Substitutions in a minibinder against a metal-dependent hydrolase

The target was a metal-dependent hydrolase from Pseudomonadota.

Target sequence: MKTGLRDNTMSSPQQDHAPIVPREGLDFGLSGDIPKYWMAGDPFKTRFFDAMSTLFPMGEKFFITSVREFRDGVTDPKLQQEVKDFIRQEAQHTLIHRQFNDRLKAQGVDIDGINQQLETMFFVEAPKMTTRTQRLSATAALEHLTSMMCTCFFERRELLETSDPRVRAMYAWHAIEEVEHKAVAFDVLTKVAKAGYLQRCLTMLTITFGFPLTVARIMNHMFQVDGFSRWQRTKLWARGLWWFYKPGGLFIPTLGYYLAYYKPGFHPWKVKEMPSYGTWLKVFEQTGDPIAAGNALHAAGQ

Starting binder sequence: FIKLFKKLAKILEKLIKNATSDEDRKIFENLLQMARFLLIFAKFDDRFKKNTDDDDDDEEEEEEEEE

A model of the two together, with the target as the first chain:
Amino acid sequence: MKTGLRDNTMSSPQQDHAPIVPREGLDFGLSGDIPKYWMAGDPFKTRFFDAMSTLFPMGEKFFITSVREFRDGVTDPKLQQEVKDFIRQEAQHTLIHRQFNDRLKAQGVDIDGINQQLETMFFVEAPKMTTRTQRLSATAALEHLTSMMCTCFFERRELLETSDPRVRAMYAWHAIEEVEHKAVAFDVLTKVAKAGYLQRCLTMLTITFGFPLTVARIMNHMFQVDGFSRWQRTKLWARGLWWFYKPGGLFIPTLGYYLAYYKPGFHPWKVKEMPSYGTWLKVFEQTGDPIAAGNALHAAGQ
Amino acid sequence: FIKLFKKLAKILEKLIKNATSDEDRKIFENLLQMARFLLIFAKFDDRFKKNTDDDDDDEEEEEEEEE
């Protein structure tokens, strides 16, 4: 006789989506002696992730703001709680990435200028030219791209094998939390703002070009700060683009995850889960040490 | 790209104003959204390039706005 285990929501993990758990006060040792080129000594690979970090403080403020504009319309108590926890997670990401970005500023990267340009883009120009639904649609698209990178990059053990474990742990923690809240903006977009299929797909298409362009401009600024000549930067870009797009490169294995957004029945929980999520959570609960948890997440990759 | 996306947005605004069916209006509104997002990204790119030794985009933008 079967027990009631399949019918008991308390006895089965919620395999379709992880709960959103805010984690505060984490220390990754980011004030320590982290090499400038903390990923394999490689300027291109390192500055890709560094540029991503420079986007997060303003970008995550934009995510919070765009979701908050619909808060009055969220009537489902579960989604209300998920929005609250999403906001708490994004606030902690902002704090930690500002700490990381302080070290980039010390390297001569124009962090204040980057922040000002992003503030202008997100909070001056976007409100003048878009509706609140369109801004939320951009948040949902960017959350999908972020969850894609988080899920797919940590599946691959060799990708971050030679990176500084403190920086890797910061990104592992961010990745875990992006996986936990990946559906929040999409649920508000589809259930509250009621954006249509065409509207969200066309938004994703524009983000597909605009986001990499923004990242690339920040990366090239960092290469100039690092003293690379135009010829050296050309070589960095040629080799780096090969690394991005070669078979088995950074982005080609992510293509299926990316394309799922365009499926008419898409939902963020219909794409693959990060298989090592439970490993990170278990180690973090046992130790309270996000560096130990990040090392465990990385070691569990394939 | 700023000039291109501004022109595209102006054309789409006229098409929305003159649309005779709701289906056409929705299509044009979605395309206007794309043009506006692309314009936002193009403006970021232009401002960022001006801080790194690149060219005379200010002169092009001023000429475009003389209307």

All structures and outcomes below were predicted computationally, and none was verified in the laboratory.

1. The first round changed the starting binder, the initial parent, from F to K at position 44 and from F to H at position 48. Predicted affinity fell sharply. In the parent's second helix, F44 lay against target Q117, L118, M121 and T214, and F48 against target I114, R217, I218 and H221. The variant could not be placed reliably on the target. More polar side chains probably suited this largely greasy surface poorly, although the two effects could not be separated.

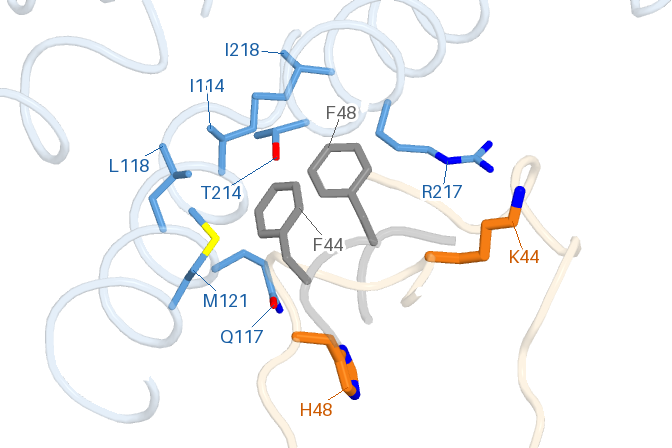
F to K at position 44 and F to H at position 48, with the variant laid onto the parent's pose near target L118, M121 and I218, showing old side chains in gray, new ones in orange and target residues in blue. Dashes in these pictures mark polar contacts in a single prediction; a bond that most other predictions lack is treated as absent in the text.

2. Substituting R to K at position 36, F to A at position 44 and K to D at position 49 made the modelled interaction much weaker. Binder K36 still met target M129, and D49 replaced a like-charge approach to target R217 with a salt bridge. A44, however, reached only M121 of the former phenylalanine site, and binder R47 lost its salt bridge to target E125. The new charge pair apparently could not offset the lost packing.

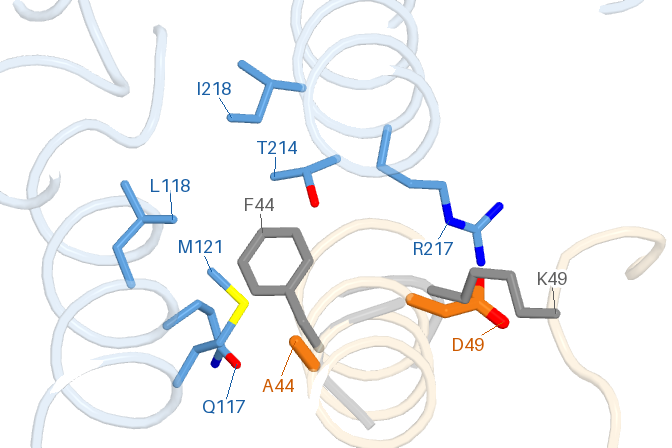
F to A at position 44 and K to D at position 49, with target L118, M121, T214 and R217.

3. With R to K at position 36, F to M at position 44 and D to G at position 54, predicted affinity was far lower. Binder M44 kept target M121 and T214 but lost Q117 and L118, while K36 only grazed target M129 and G54, in the tail, brushed target Q224. The salt bridge from binder R47 disappeared again. A flexible hydrophobic chain may be an inadequate replacement for a broad ring at position 44.

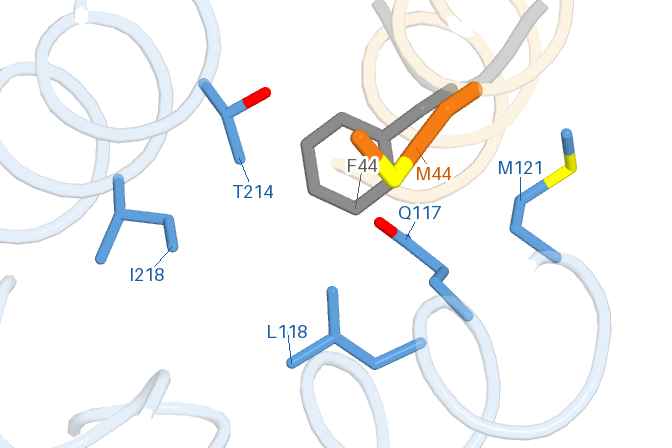
F to M at position 44, with target Q117, L118, M121 and T214.

4. This round combined Q to K at position 33, K to V at position 49 and D to E at position 54. The modelled interaction became much weaker, and no dependable binding arrangement emerged. Binder Q33 had hydrogen-bonded to target Q199 and T203, whereas K49 had sat near a like charge and D54 had lacked a steady partner. Glutamine's amide both donates and accepts hydrogen bonds while lysine only donates, making position 33 the likeliest cause.

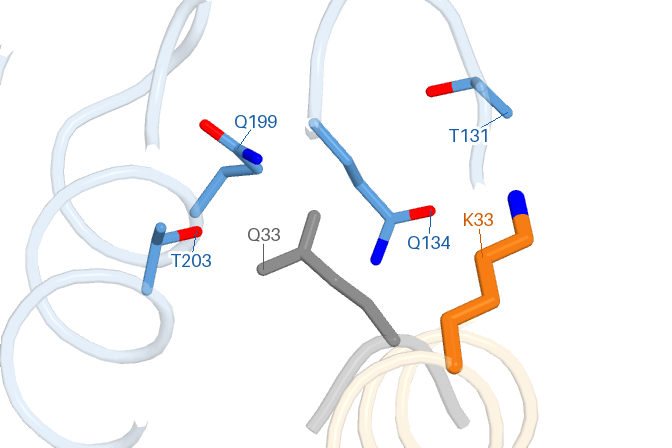
Q to K at position 33, with target Q134, Q199 and T203.

5. After I to W at position 40 and F to T at position 41, predicted affinity dropped steeply. Binder I40 had fitted against target M121, A126 and M129, and F41 had covered target M121, I207 and G210. The variant's position was too uncertain to assign contacts. Tryptophan may have crowded one site, while threonine may have left the other underfilled.

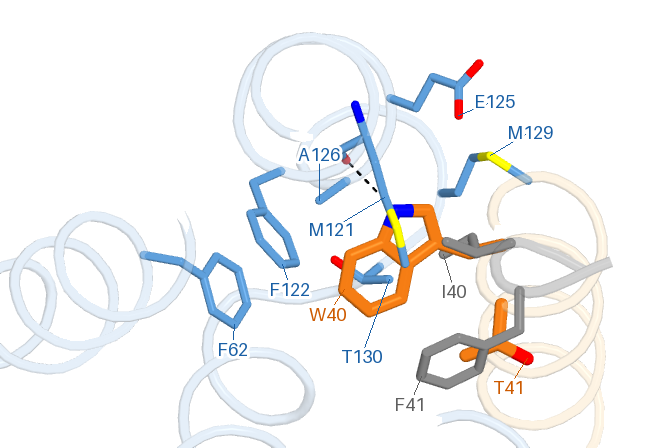
I to W at position 40 and F to T at position 41, with target M121, A126 and M129.

6. The substitutions F to L at position 41 and K to P at position 49 greatly lowered predicted affinity. Again the complex had no well-defined geometry. Leucine is hydrophobic but lacks the flat face that binder F41 presented to target G210. Proline lacks a backbone amide hydrogen and could have distorted the binding helix, so either change might have been responsible.

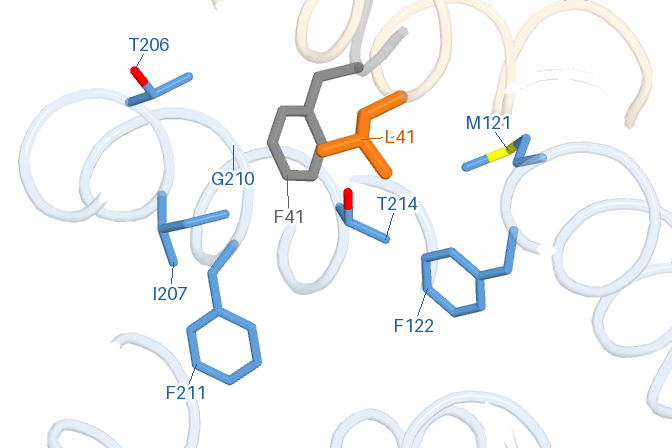
F to L at position 41, with target M121, I207 and G210.

7. Changing K to Y at position 26 and D to L at position 53 raised predicted affinity. Neither original residue had a persistent target contact. Binder Y26 now rested on target L198, and L53 lightly touched target H221 and Q224. Together they plausibly extended the interface at both ends while sparing its centre, and this variant became the parent.

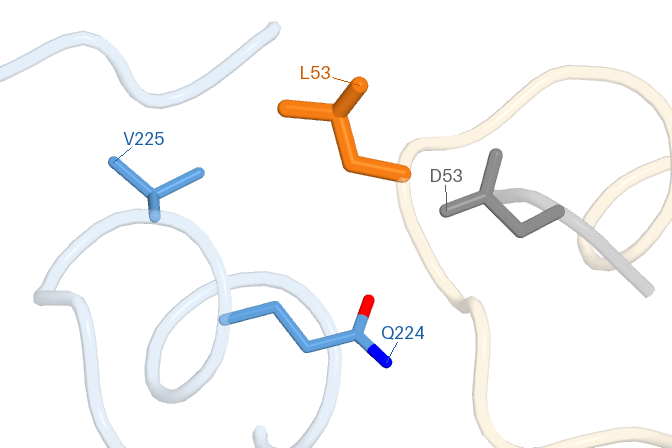
D to L at position 53, with the old binder laid onto the new pose near target Q224 and V225.

8. Q to L at position 33, R to Y at position 36 and F to L at position 41 were tested together. Predicted affinity was much lower, with no trustworthy placement of the binder. Leucine could not reproduce the side-chain hydrogen bonds of binder Q33, and the ring over target G210 was again removed. Both were plausible costs, while the effect of tyrosine near target M129 remained unknown.

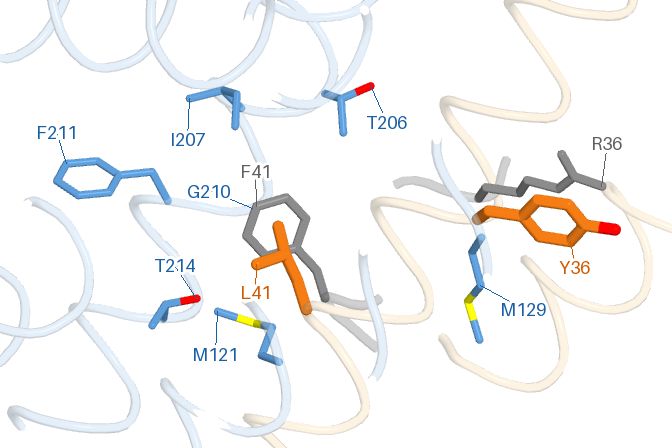
F to L at position 41 and R to Y at position 36, with target M121, M129, I207 and G210.

9. The modelled interaction of the variant carrying Q to R at position 33, I to G at position 40 and R to M at position 47 was far weaker. Its orientation remained unresolved. Besides replacing the amide of binder Q33, the changes removed the side chain facing target A126 and the arginine that bonded to target Q117 and E125. Glycine also destabilizes helices, so several losses may have accumulated.

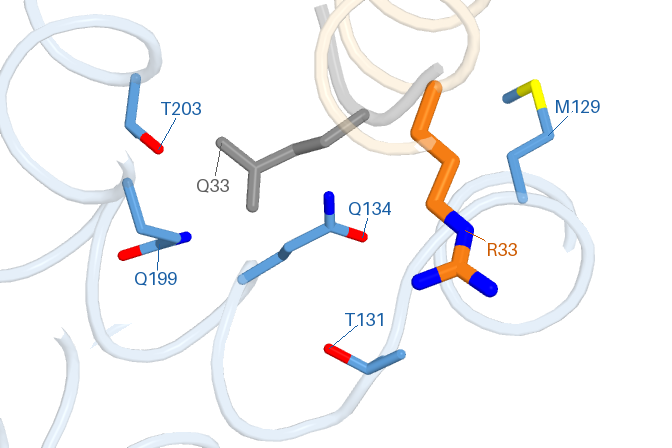
Q to R at position 33, with target Q134, Q199 and T203.

10. With Q to E at position 33 and F to E at position 44, predicted affinity fell. Binder E33 contacted target Q134, including a backbone hydrogen bond, but gave up the bonds to target Q199 and T203. E44 retained only target M121. Lost hydrogen bonding and packing could explain the decline, but the contacts did not show why it was milder than with alanine or methionine at position 44.

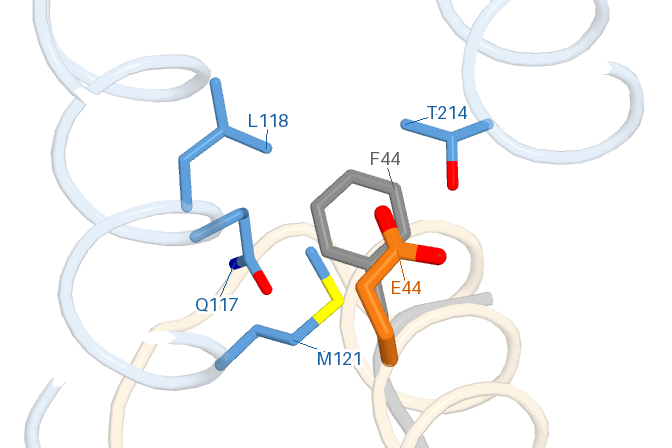
F to E at position 44, with target Q117, L118, M121 and T214.

11. Introducing R to Y at position 47, K to W at position 49 and T to E at position 52 weakened the modelled interaction substantially. Binder Y47 lay against target Q117 without arginine's hydrogen bonds or its salt bridge to target E125. W49 still packed against target R217, but E52 lost threonine's faint contact with target H221. The binder also shifted, perhaps because the polar anchor at position 47 was gone.

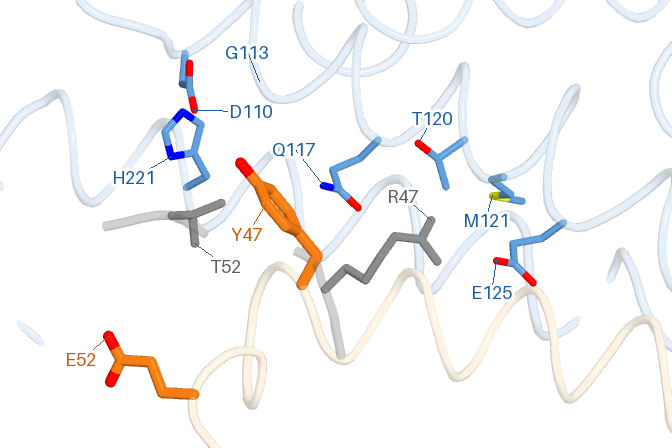
R to Y at position 47 and T to E at position 52, with target Q117, T120, E125 and H221.

12. L to A at position 53 and D to L at position 55 left predicted affinity essentially unchanged. Binder A53 lost leucine's light contacts, while L55 traded a hydrogen bond to target Q224 for glancing contacts with target H221, Q224 and V225. Either these tail contacts mattered little or the changes cancelled. The parent was retained.

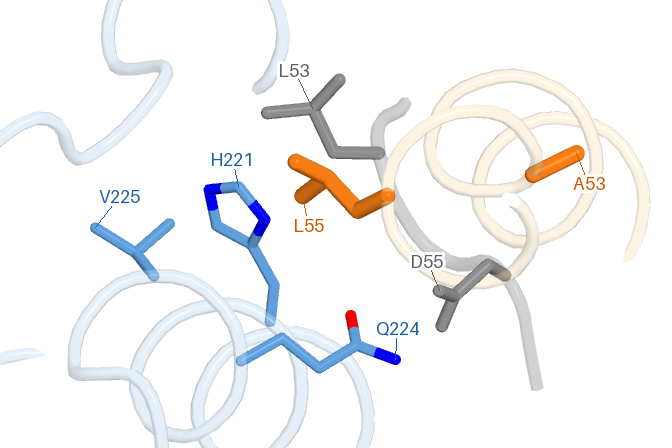
D to L at position 55 and L to A at position 53, with the old binder laid onto the new pose near target H221, Q224 and V225.

13. The next substitutions were R to F at position 36, F to Y at position 48 and D to E at position 56. Predicted affinity fell markedly. Binder F36 preserved the contact with target M129, but Y48 lost target I114 and I218, keeping R217 and H221. E56 no longer formed aspartate's salt bridges to target R230 and R233. The added hydroxyl may have kept the ring from the isoleucines, although the lost charge pairs could also have contributed.

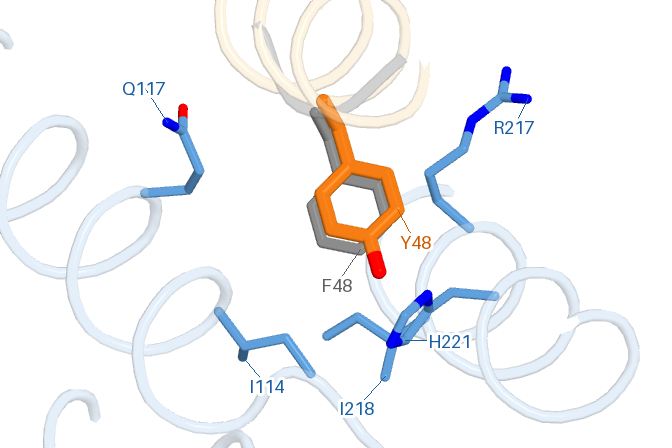
F to Y at position 48, with target I114, R217, I218 and H221.

14. When F to D at position 44 accompanied L to V at position 53, the modelled interaction became far weaker. Binder D44 gained a salt bridge to target R217 but lost Q117, L118 and T214, and V53 merely skimmed target Q224. Nearby, binder R47 lost bonds to target Q117 and E125, and F48 lost target I218. The ring at position 44 thus seemed to support its neighbours' contacts as well.

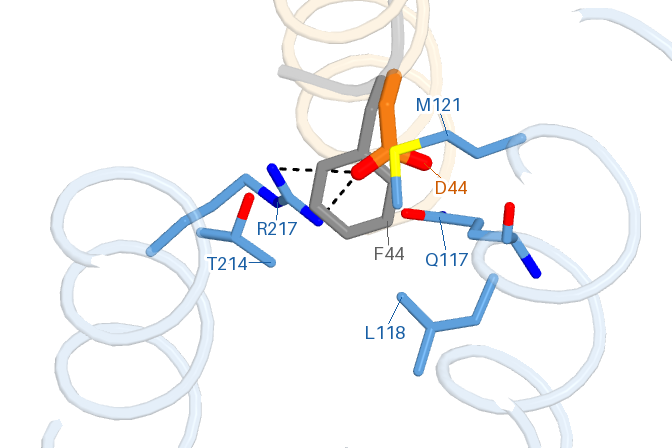
F to D at position 44, with target L118, M121, T214 and R217.

15. M to H at position 34, F to S at position 41 and F to V at position 44 produced a large fall in predicted affinity. No credible arrangement of the complex was obtained. Binder M34 had rested on target L202, and both phenylalanines had bordered target M121. Making these side chains smaller or more polar probably removed too much hydrophobic surface.

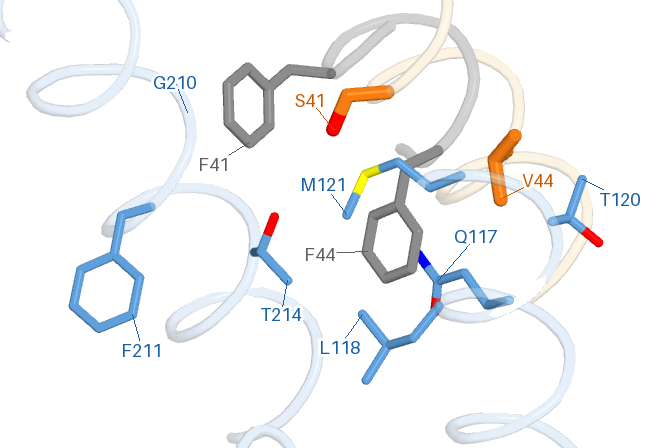
F to S at position 41 and F to V at position 44, with target L118, M121, G210 and T214.

16. With N to S at position 30, L to F at position 38 and T to M at position 52, predicted affinity rose. Binder S30 kept target L198 but released Q199 and L202, while Y26 gained hydrogen bonds to the target backbone at L198 and Q199. F38 added target F209 to the existing T206 contact. Where threonine had only brushed target H221, M52 packed against D110, G113, I114, Q117 and H221 and made a backbone hydrogen bond to H221. The larger side chains probably filled unused surface, though no substitution was isolated. This variant became the parent.

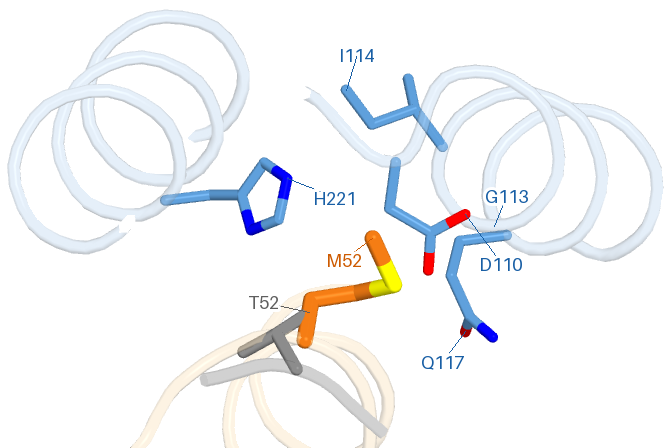
T to M at position 52, with target D110, G113, I114, Q117 and H221.

17. F to W at position 44 and K to R at position 49 gave about the same predicted affinity. Binder W44 kept target L118, M121 and T214, exchanging Q117 for R217 and I218. R49 remained beside the like charge of target R217, and binder R47 lost its bond to the backbone of target Q117. The site appeared to accept a larger aromatic ring without evident benefit, and the parent was retained.

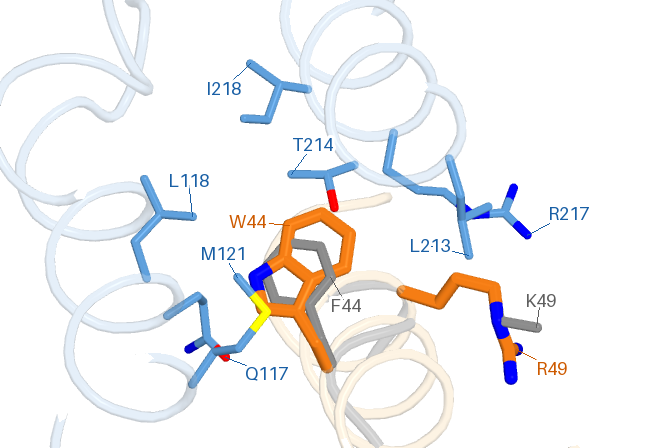
F to W at position 44 and K to R at position 49, with target L118, M121, R217 and I218.

The best design overall came from round 16 and carried Y26, S30, F38, M52 and L53 in place of the starting residues.

Final binder sequence: FIKLFKKLAKILEKLIKNATSDEDRYIFESLLQMARFFLIFAKFDDRFKKNMLDDDDDEEEEEEEEE

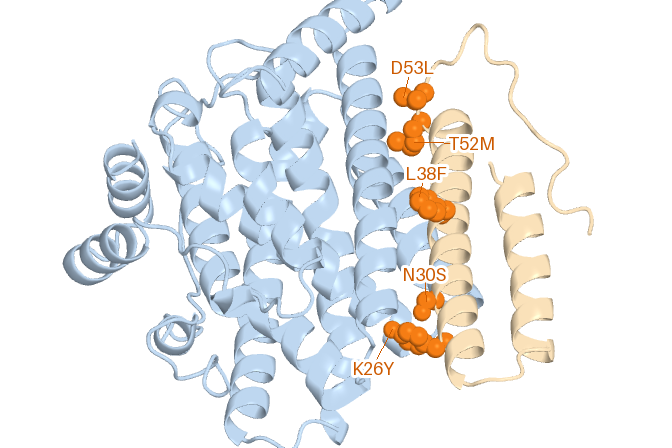
The final complex, with the target in pale blue, the binder in pale orange and side chains that differ from the start as orange spheres.

For this target, the predictions favored a binder helix with a hydrophobic face: F37 against target A138, T203 and T206, I40 against M121, A126 and M129, F41 over G210, an aromatic F or W at position 44 against L118, M121 and T214, and F48 against I114 and I218. They also favored keeping binder Q33 for hydrogen bonds to target Q199 and T203, and R47 for those to target Q117. Predicted gains came with added contacts around this core, from binder Y26 near target L198, F38 near F209 and M52 near I114 and H221, while tail positions 53 and 55 seemed more tolerant. Because substitutions always came in groups, these individual preferences remained inferences. The predictions disfavored replacing the central rings with non-aromatic or more polar side chains, giving up the polar anchors, and trading core packing for a salt bridge to target R217.